A Minibinder for a MarR Family Regulator

The target is a DNA-binding transcriptional regulator of the MarR family, from Burkholderiales.

Target sequence: MTVTSPRKSITSVDSSALETLVGYNARRASLVITEVFVERMVVHDLRMVEFSILSLVGHNPGITSRQLSSALSILPPNLVSLVNGIDKRGLIERQPHPVDGRAVGLHLTSAGETLLAEAEHTAAQLEIESTASLSAAERKTLIRLLQKIYRA

Starting binder sequence: DSDKDEEEKEKRFKRLKKVVEIVLKRLLKYLIELLPTVPPDEVDIIIKKIKKLKRLMKKVKDADTRDEVREILLEFEDDDWNSKGSKKFGKK

Structure prediction before any mutation:
């Protein structure tokens, strides 16, 4: 014999208390933004972390793995795995540091430069798409406020 | 209009699920192909990543909502960046 109830769940969920919290809202926003990023970057076969690595290498030729690790707050063993994957794709190359022979600098290959240029174009478009409900002024303000939080 | 909203949610869920499956499959393929060339002291790290990707693939396949897929995606994207937070409150 089954016990039945018309409805055990509530009819609506009140999340208004959570919605007053910056951390809650930031996480909810991050989920949306990350979804758009992945959907638009699948054509390039790039995750956000891989795009970030390519961008830093492209804009800082000769950057070391240690500098990448620090800049992105990625643990060194995880960065090694990521860099090796990007290297296998033919997108970066290693060159001995011209001053310190023990340090190895990272550079984009020709293929890496081409992919980064295409991916940066895609990123500019998806930035607008993922924040389409914001005006340009609101987007600029949001970026500034977020930076104030994590640069403090 | 709950009927149109529900249909749109289902379309977005299916699209996101497909995209995430593509991303995970491609990364898994790359890591498996990379493994024979990895120095011995890095093998365990790559194997751990492969095991995690296989677990995330199963989670995506079993996911019933867009929010579940979003959480899997965020876990996947954050794994390399902020592991200190995870280790601080639990062993993984």

Every structure and effect described here comes from computation, and none from measurement.

The first mutant carries Arg66Lys, in the binder's third helix. The starting design, the initial incumbent, has no reliable placement on the target, so Arg66 has no known partners. The substitution is predicted to diminish binding and is dropped. The mutant is no easier to place, which leaves the cost of exchanging one positive side chain for another unexplained.

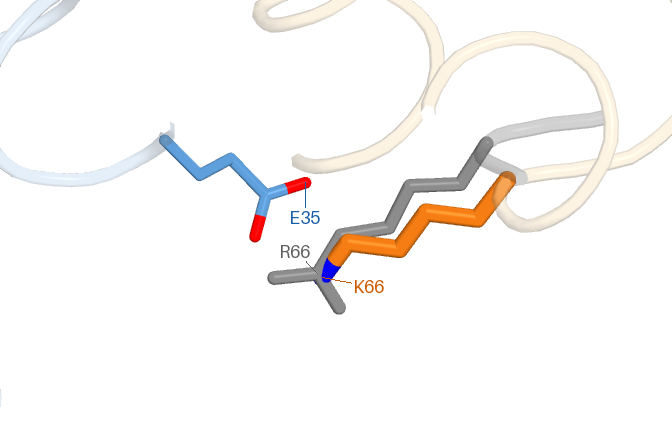
Arg66Lys near target Glu35, with the old side chain in gray, the new one in orange and target residues in blue. Each close-up shows one of several predicted models, with close polar atoms joined by dashes; a bond that most other predictions lack is treated as absent in the text.

Asp62Asn removes a negative charge from the second helix, where contacts are likewise undefined. Predicted binding stays about the same, and the starting design remains the incumbent. Asn62 has no lasting contact with the target, which may be why its charge matters little.

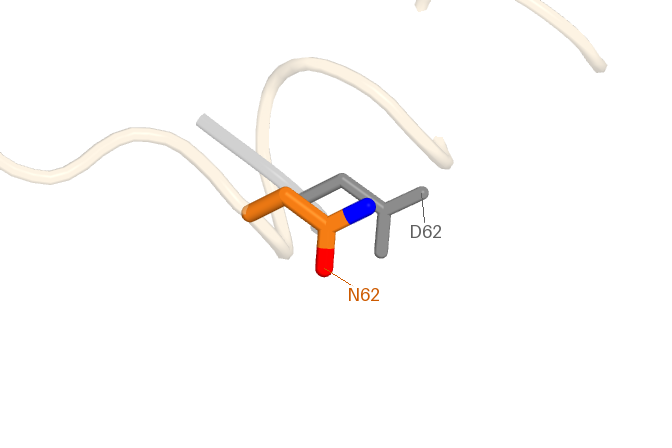
Asp62Asn, with no target residue close enough to be drawn.

In the first helix, Val19Leu lengthens a hydrophobic side chain whose partners cannot yet be assigned. The mutant is predicted to diminish binding and is set aside. Its position on the target is also uncertain, so no contact accounts for the result.

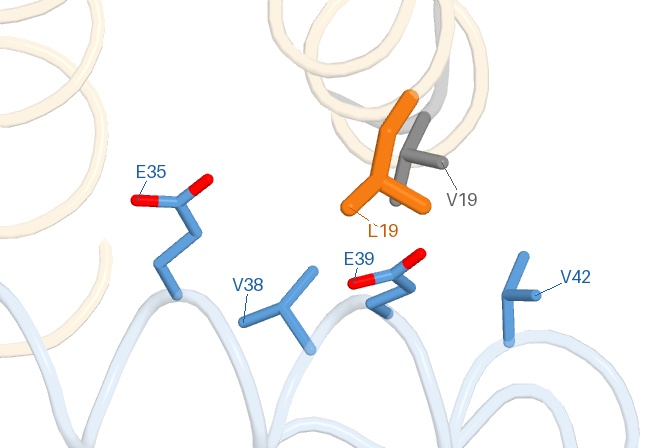
Val19Leu beside target Glu35, Val38, Glu39 and Val42.

Glu33Met replaces an acid in the same helix, also without established contacts, with a flexible nonpolar residue. This is predicted to diminish binding, and Glu33 stays. The complex remains too poorly defined to suggest a reason.

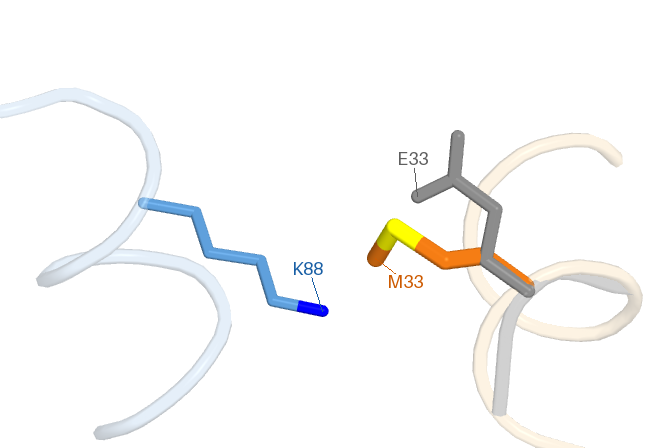
Glu33Met near target Lys88, with the old binder laid onto the new pose.

Leu27Asn puts a small polar amide into the first helix, in place of a leucine with no assignable partners. The substitution is predicted to boost binding, and the mutant becomes the incumbent. The binder now has a defined placement, with Asn27 resting against target Arg47. An amide plausibly makes a better neighbor for that charged side chain than a purely hydrocarbon group does.

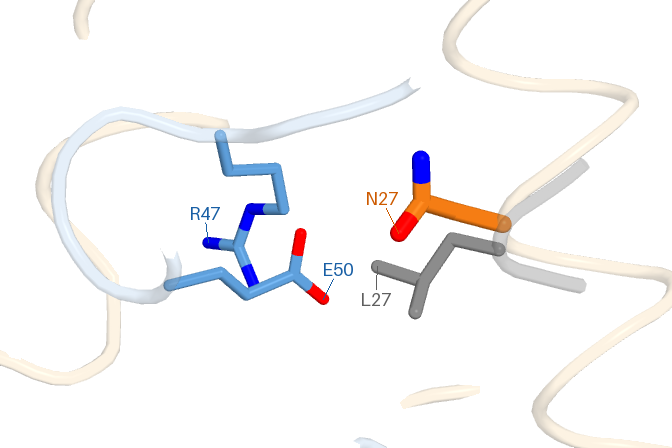
Leu27Asn with target Arg47 and Glu50.

Glu77Gln neutralizes a third-helix residue that lies against target Thr34, Val38 and Arg47 and forms a hydrogen bond with the backbone of Met48. The mutant is predicted to diminish binding and is not kept. Gln77 loses that bond and only grazes target Thr34 and Met48. Elsewhere, binder Asn27 gains a hydrogen bond to target Arg47 and binder Trp81 reaches target Met48, but the backbones of binder Phe76 and Asp80 lose their bonds to target Arg47 and Asn78, respectively. The carboxylate seems to hold this region in register.

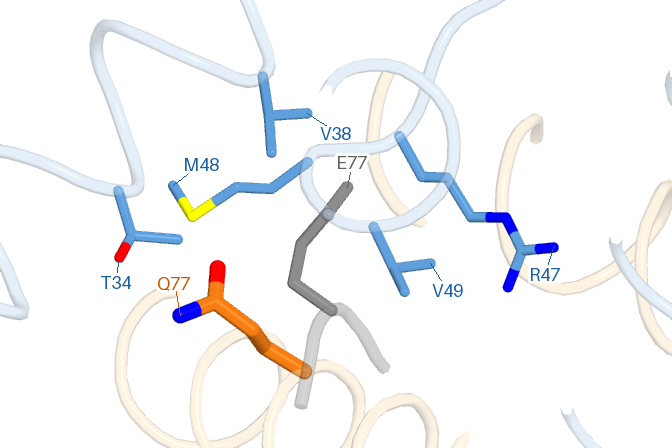
Glu77Gln among target Thr34, Val38, Arg47, Met48 and Val49.

Ser83Lys adds a positive charge to the loop after the third helix, where the serine has no persistent partner on the target. Binding is predicted to be essentially unchanged, so the incumbent stands. The lysine finds no partner either, as might be expected for a position outside the interface.

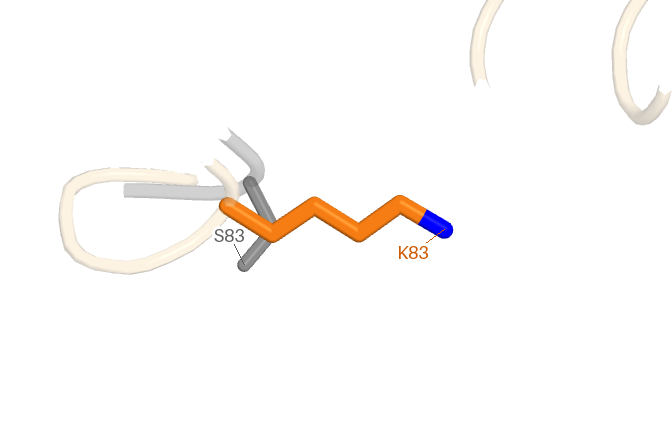
Ser83Lys, with no target residue within drawing range.

The next mutant combines Asp78Thr in the third helix with Trp81Tyr in the loop. Asp78 makes no regular contact, while Trp81 sits on target Val49, Leu72 and Ile74. Together they are predicted to boost binding, and both pass into the new incumbent. Thr78 also stays clear of the target. Tyr81 keeps Val49 and Ile74 but gives up Leu72, and binder Leu74 leaves target Arg27. A smaller ring may fit this hydrophobic patch more comfortably, or removing the acid may help indirectly; neither substitution can be credited alone.

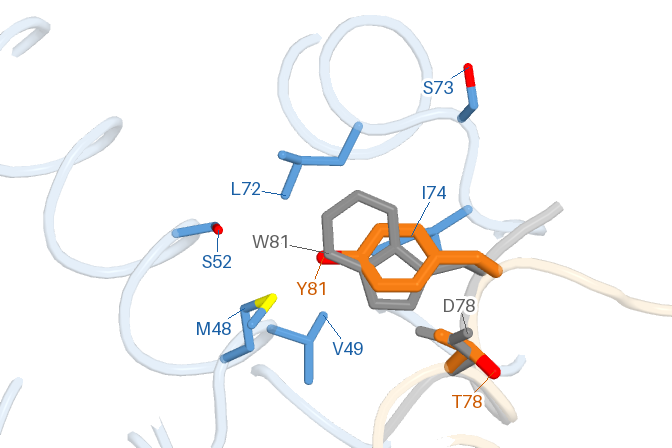
Trp81Tyr and Asp78Thr, with target residues including Val49, Leu72 and Ile74.

Tyr30His alters a first-helix ring that both touches and hydrogen-bonds to target Asp45. It is predicted to boost binding and is carried forward. His30 preserves both interactions, although binder Leu74 loses touch with target Ser30. The contacts do not explain the gain, but the shorter imidazole may meet the carboxylate at a better distance or angle.

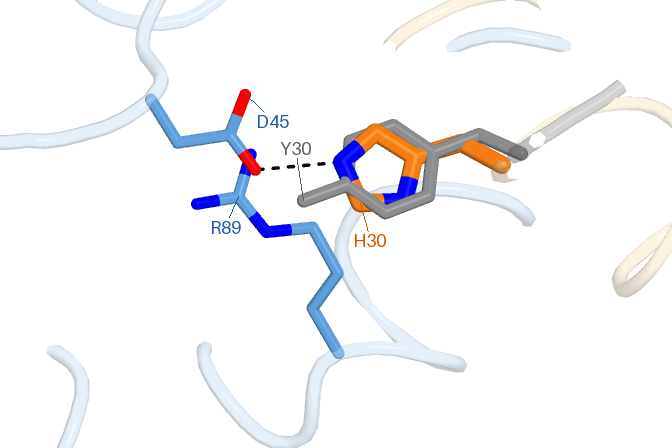
Tyr30His with target Asp45 and Arg89.

Glu77Gln is now made in this newer incumbent, where the glutamate lies against target Thr34, Val38, Arg47 and Met48 and bonds to the Met48 backbone. The substitution is predicted to diminish binding, and Glu77 is retained. This time glutamine preserves all the packing yet still loses the hydrogen bond. That loss is common to both backgrounds, suggesting that shape is insufficient here. A carboxylate is a stronger hydrogen-bond acceptor than an amide, and it also complements the charge of the nearby target Arg47.

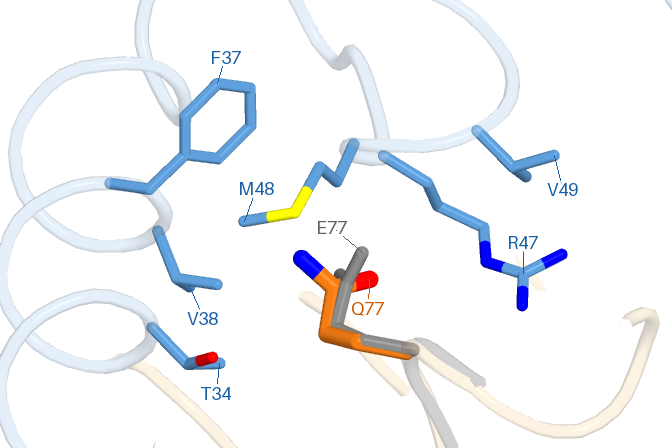
Glu77Gln in the newer background, with target residues including Thr34, Val38, Arg47 and Met48.

His30Asn and Asn82Tyr are introduced together. His30 is the hydrogen-bonding partner of target Asp45, and Asn82, in the binder's loop, leans on target Leu75. The pair is predicted to diminish binding, so neither is adopted. Asn30 loses the bond and scarcely reaches Asp45. Tyr82 spreads across target Ser73, Ile74 and Leu75 and forms a backbone-to-backbone hydrogen bond with Ser73. The loss at Asp45 may outweigh these additions, though the two effects cannot be separated.

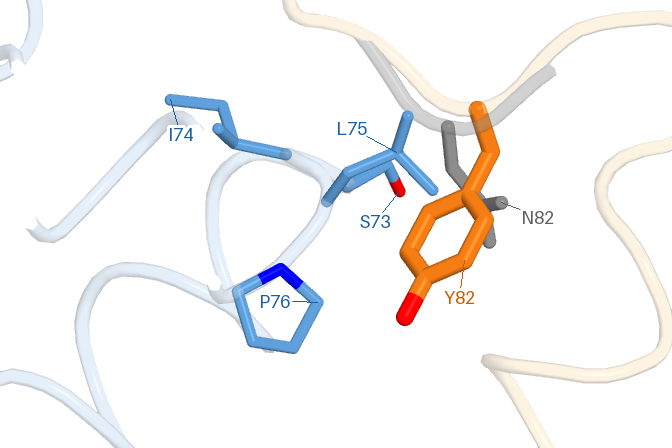
Asn82Tyr beside target Ser73, Ile74, Leu75 and Pro76.

Ser86Glu places an acid farther along the loop, at a serine that does not steadily engage the target. The prediction is for little change in binding, and the incumbent keeps its serine. Glu86 is similarly unengaged, which probably explains the tolerance. Binder Leu74 regains contact with target Ser30, without evident benefit.

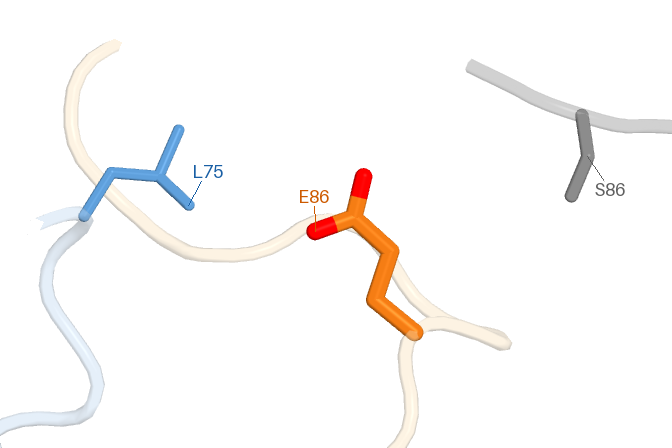
Ser86Glu near target Leu75, with the old binder laid onto the new pose.

Val23Ile adds a carbon to a first-helix residue that just brushes target Val38 and Val42. This mutant is predicted to diminish binding and is discarded. Yet Ile23 settles more fully against both valines, and binder Leu74 picks up target Ser30. The contacts alone would suggest an improvement; perhaps the added bulk disturbs the seating of the helix.

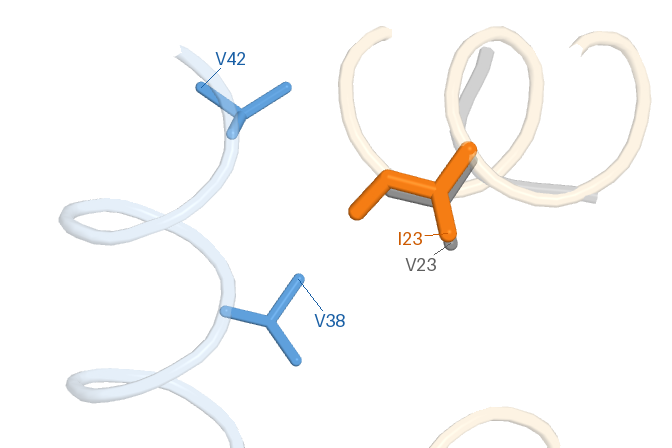
Val23Ile facing target Val38 and Val42.

Leu73Lys brings a charge into the third helix, where the leucine covers target Thr34 and Val38. It is predicted to diminish binding sharply, and Leu73 stays. The mutant can no longer be placed reliably on the target. Burying an ammonium group against this largely nonpolar surface would strip away its water with little in return, a likely reason for so large a loss.

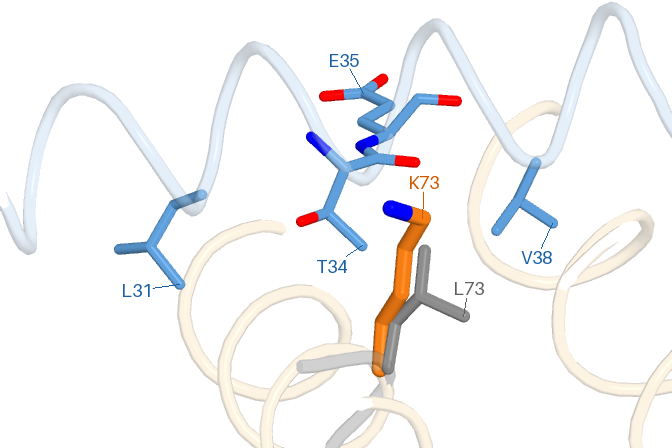
Leu73Lys, laid onto the earlier design's pose, with target Leu31, Thr34, Glu35 and Val38.

Leu16Asp replaces a first-helix leucine that rests on target Glu35. The substitution is predicted to diminish binding, leaving the incumbent in place. Asp16 brings its negative charge close to that of Glu35, so repulsion is the probable cause. Leucine, by contrast, can lie along the glutamate's hydrocarbon stem without opposing its charge.

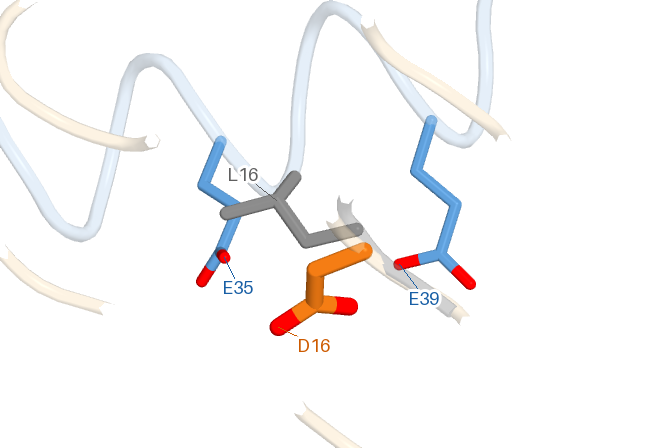
Leu16Asp near target Glu35 and Glu39.

Phe76Met changes a third-helix residue that packs against target Arg47 and also bonds to it through the binder backbone. The mutant is predicted to diminish binding greatly and is rejected. Met76 keeps the backbone bond but loses the packing, and a new contact between binder Leu73 and target Glu35 does not compensate. An aromatic face can attract arginine's flat, positive guanidinium group through a cation–π interaction, which methionine cannot supply.

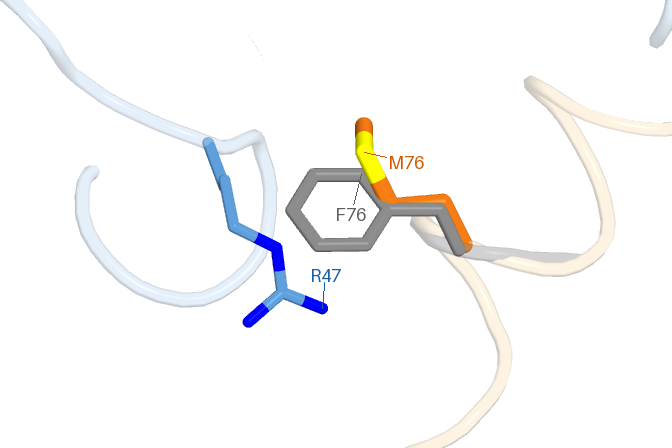
Phe76Met beside target Arg47.

Phe76Trp offers a larger ring at the same site, where phenylalanine provides packing and a backbone hydrogen bond to target Arg47. This is predicted to boost binding, and the mutant takes over as incumbent. Trp76 retains both interactions. Its broader, more electron-rich indole is probably a better partner for arginine, an interpretation that fits the predicted order of tryptophan, then phenylalanine, then methionine.

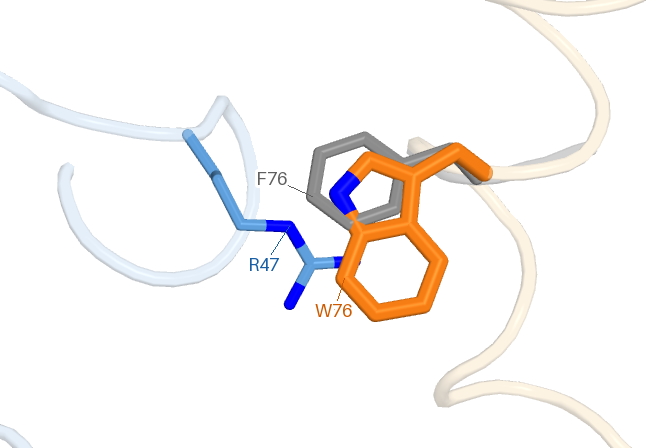
Phe76Trp beside target Arg47.

That mutant is the best design overall. It carries Leu27Asn, Tyr30His, Phe76Trp, Asp78Thr and Trp81Tyr, has a confidently modelled interface, and is predicted to bind far better than the starting design.

Final binder sequence: DSDKDEEEKEKRFKRLKKVVEIVLKRNLKHLIELLPTVPPDEVDIIIKKIKKLKRLMKKVKDADTRDEVREILLEWETDDYNSKGSKKFGKK

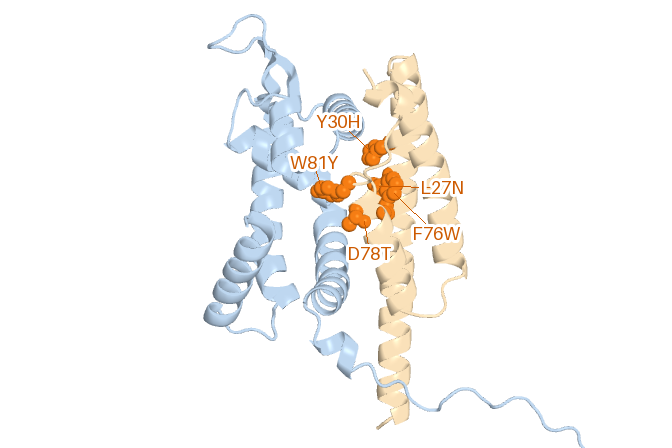
The whole final complex, with the target in pale blue, the binder in pale orange and side chains that differ from the start as orange spheres.

The predictions favor a binder that surrounds target Arg47. This calls for a small amide at binder position 27, a large aromatic at 76, and glutamate at 77, which also bonds to the backbone of target Met48. Binder Asp80 adds a salt bridge to the same arginine. Nearby, target Asp45 is served by a salt bridge from binder Arg26 and a hydrogen bond from position 30, where histidine is preferred to tyrosine.

Along the target helix spanning Arg27 to Val42, the predictions favor hydrophobic side chains of suitable size, bordered by complementary charges. Binder Leu73 covers target Thr34 and Val38, binder Leu74 lies on target Ser30, Leu31 and Thr34, and binder Val23 meets target Val38 and Val42. Binder Leu16 and Val19 rest against the acidic stretch formed by target Glu35 and Glu39. Binder Arg66 and Arg70 pair with target Glu35, and binder Glu71 with target Arg27, although of these charged positions only 66 is tested. From the loop, binder Tyr81 supplies an aromatic ring to target Val49 and Ile74.

The predictions weigh most heavily against lysine at binder position 73 and loss of the ring at 76. They also disfavor neutralizing Glu77, placing an acid at 16 and enlarging Val23, as well as the early substitutions Val19Leu, Glu33Met and Arg66Lys, which are judged only in a poorly defined complex. Positions 62, 83 and 86 appear indifferent to the changes tried. Above all, the favored designs pair the target's Arg47 and Asp45 with suitable partners and keep charge off its hydrophobic surface.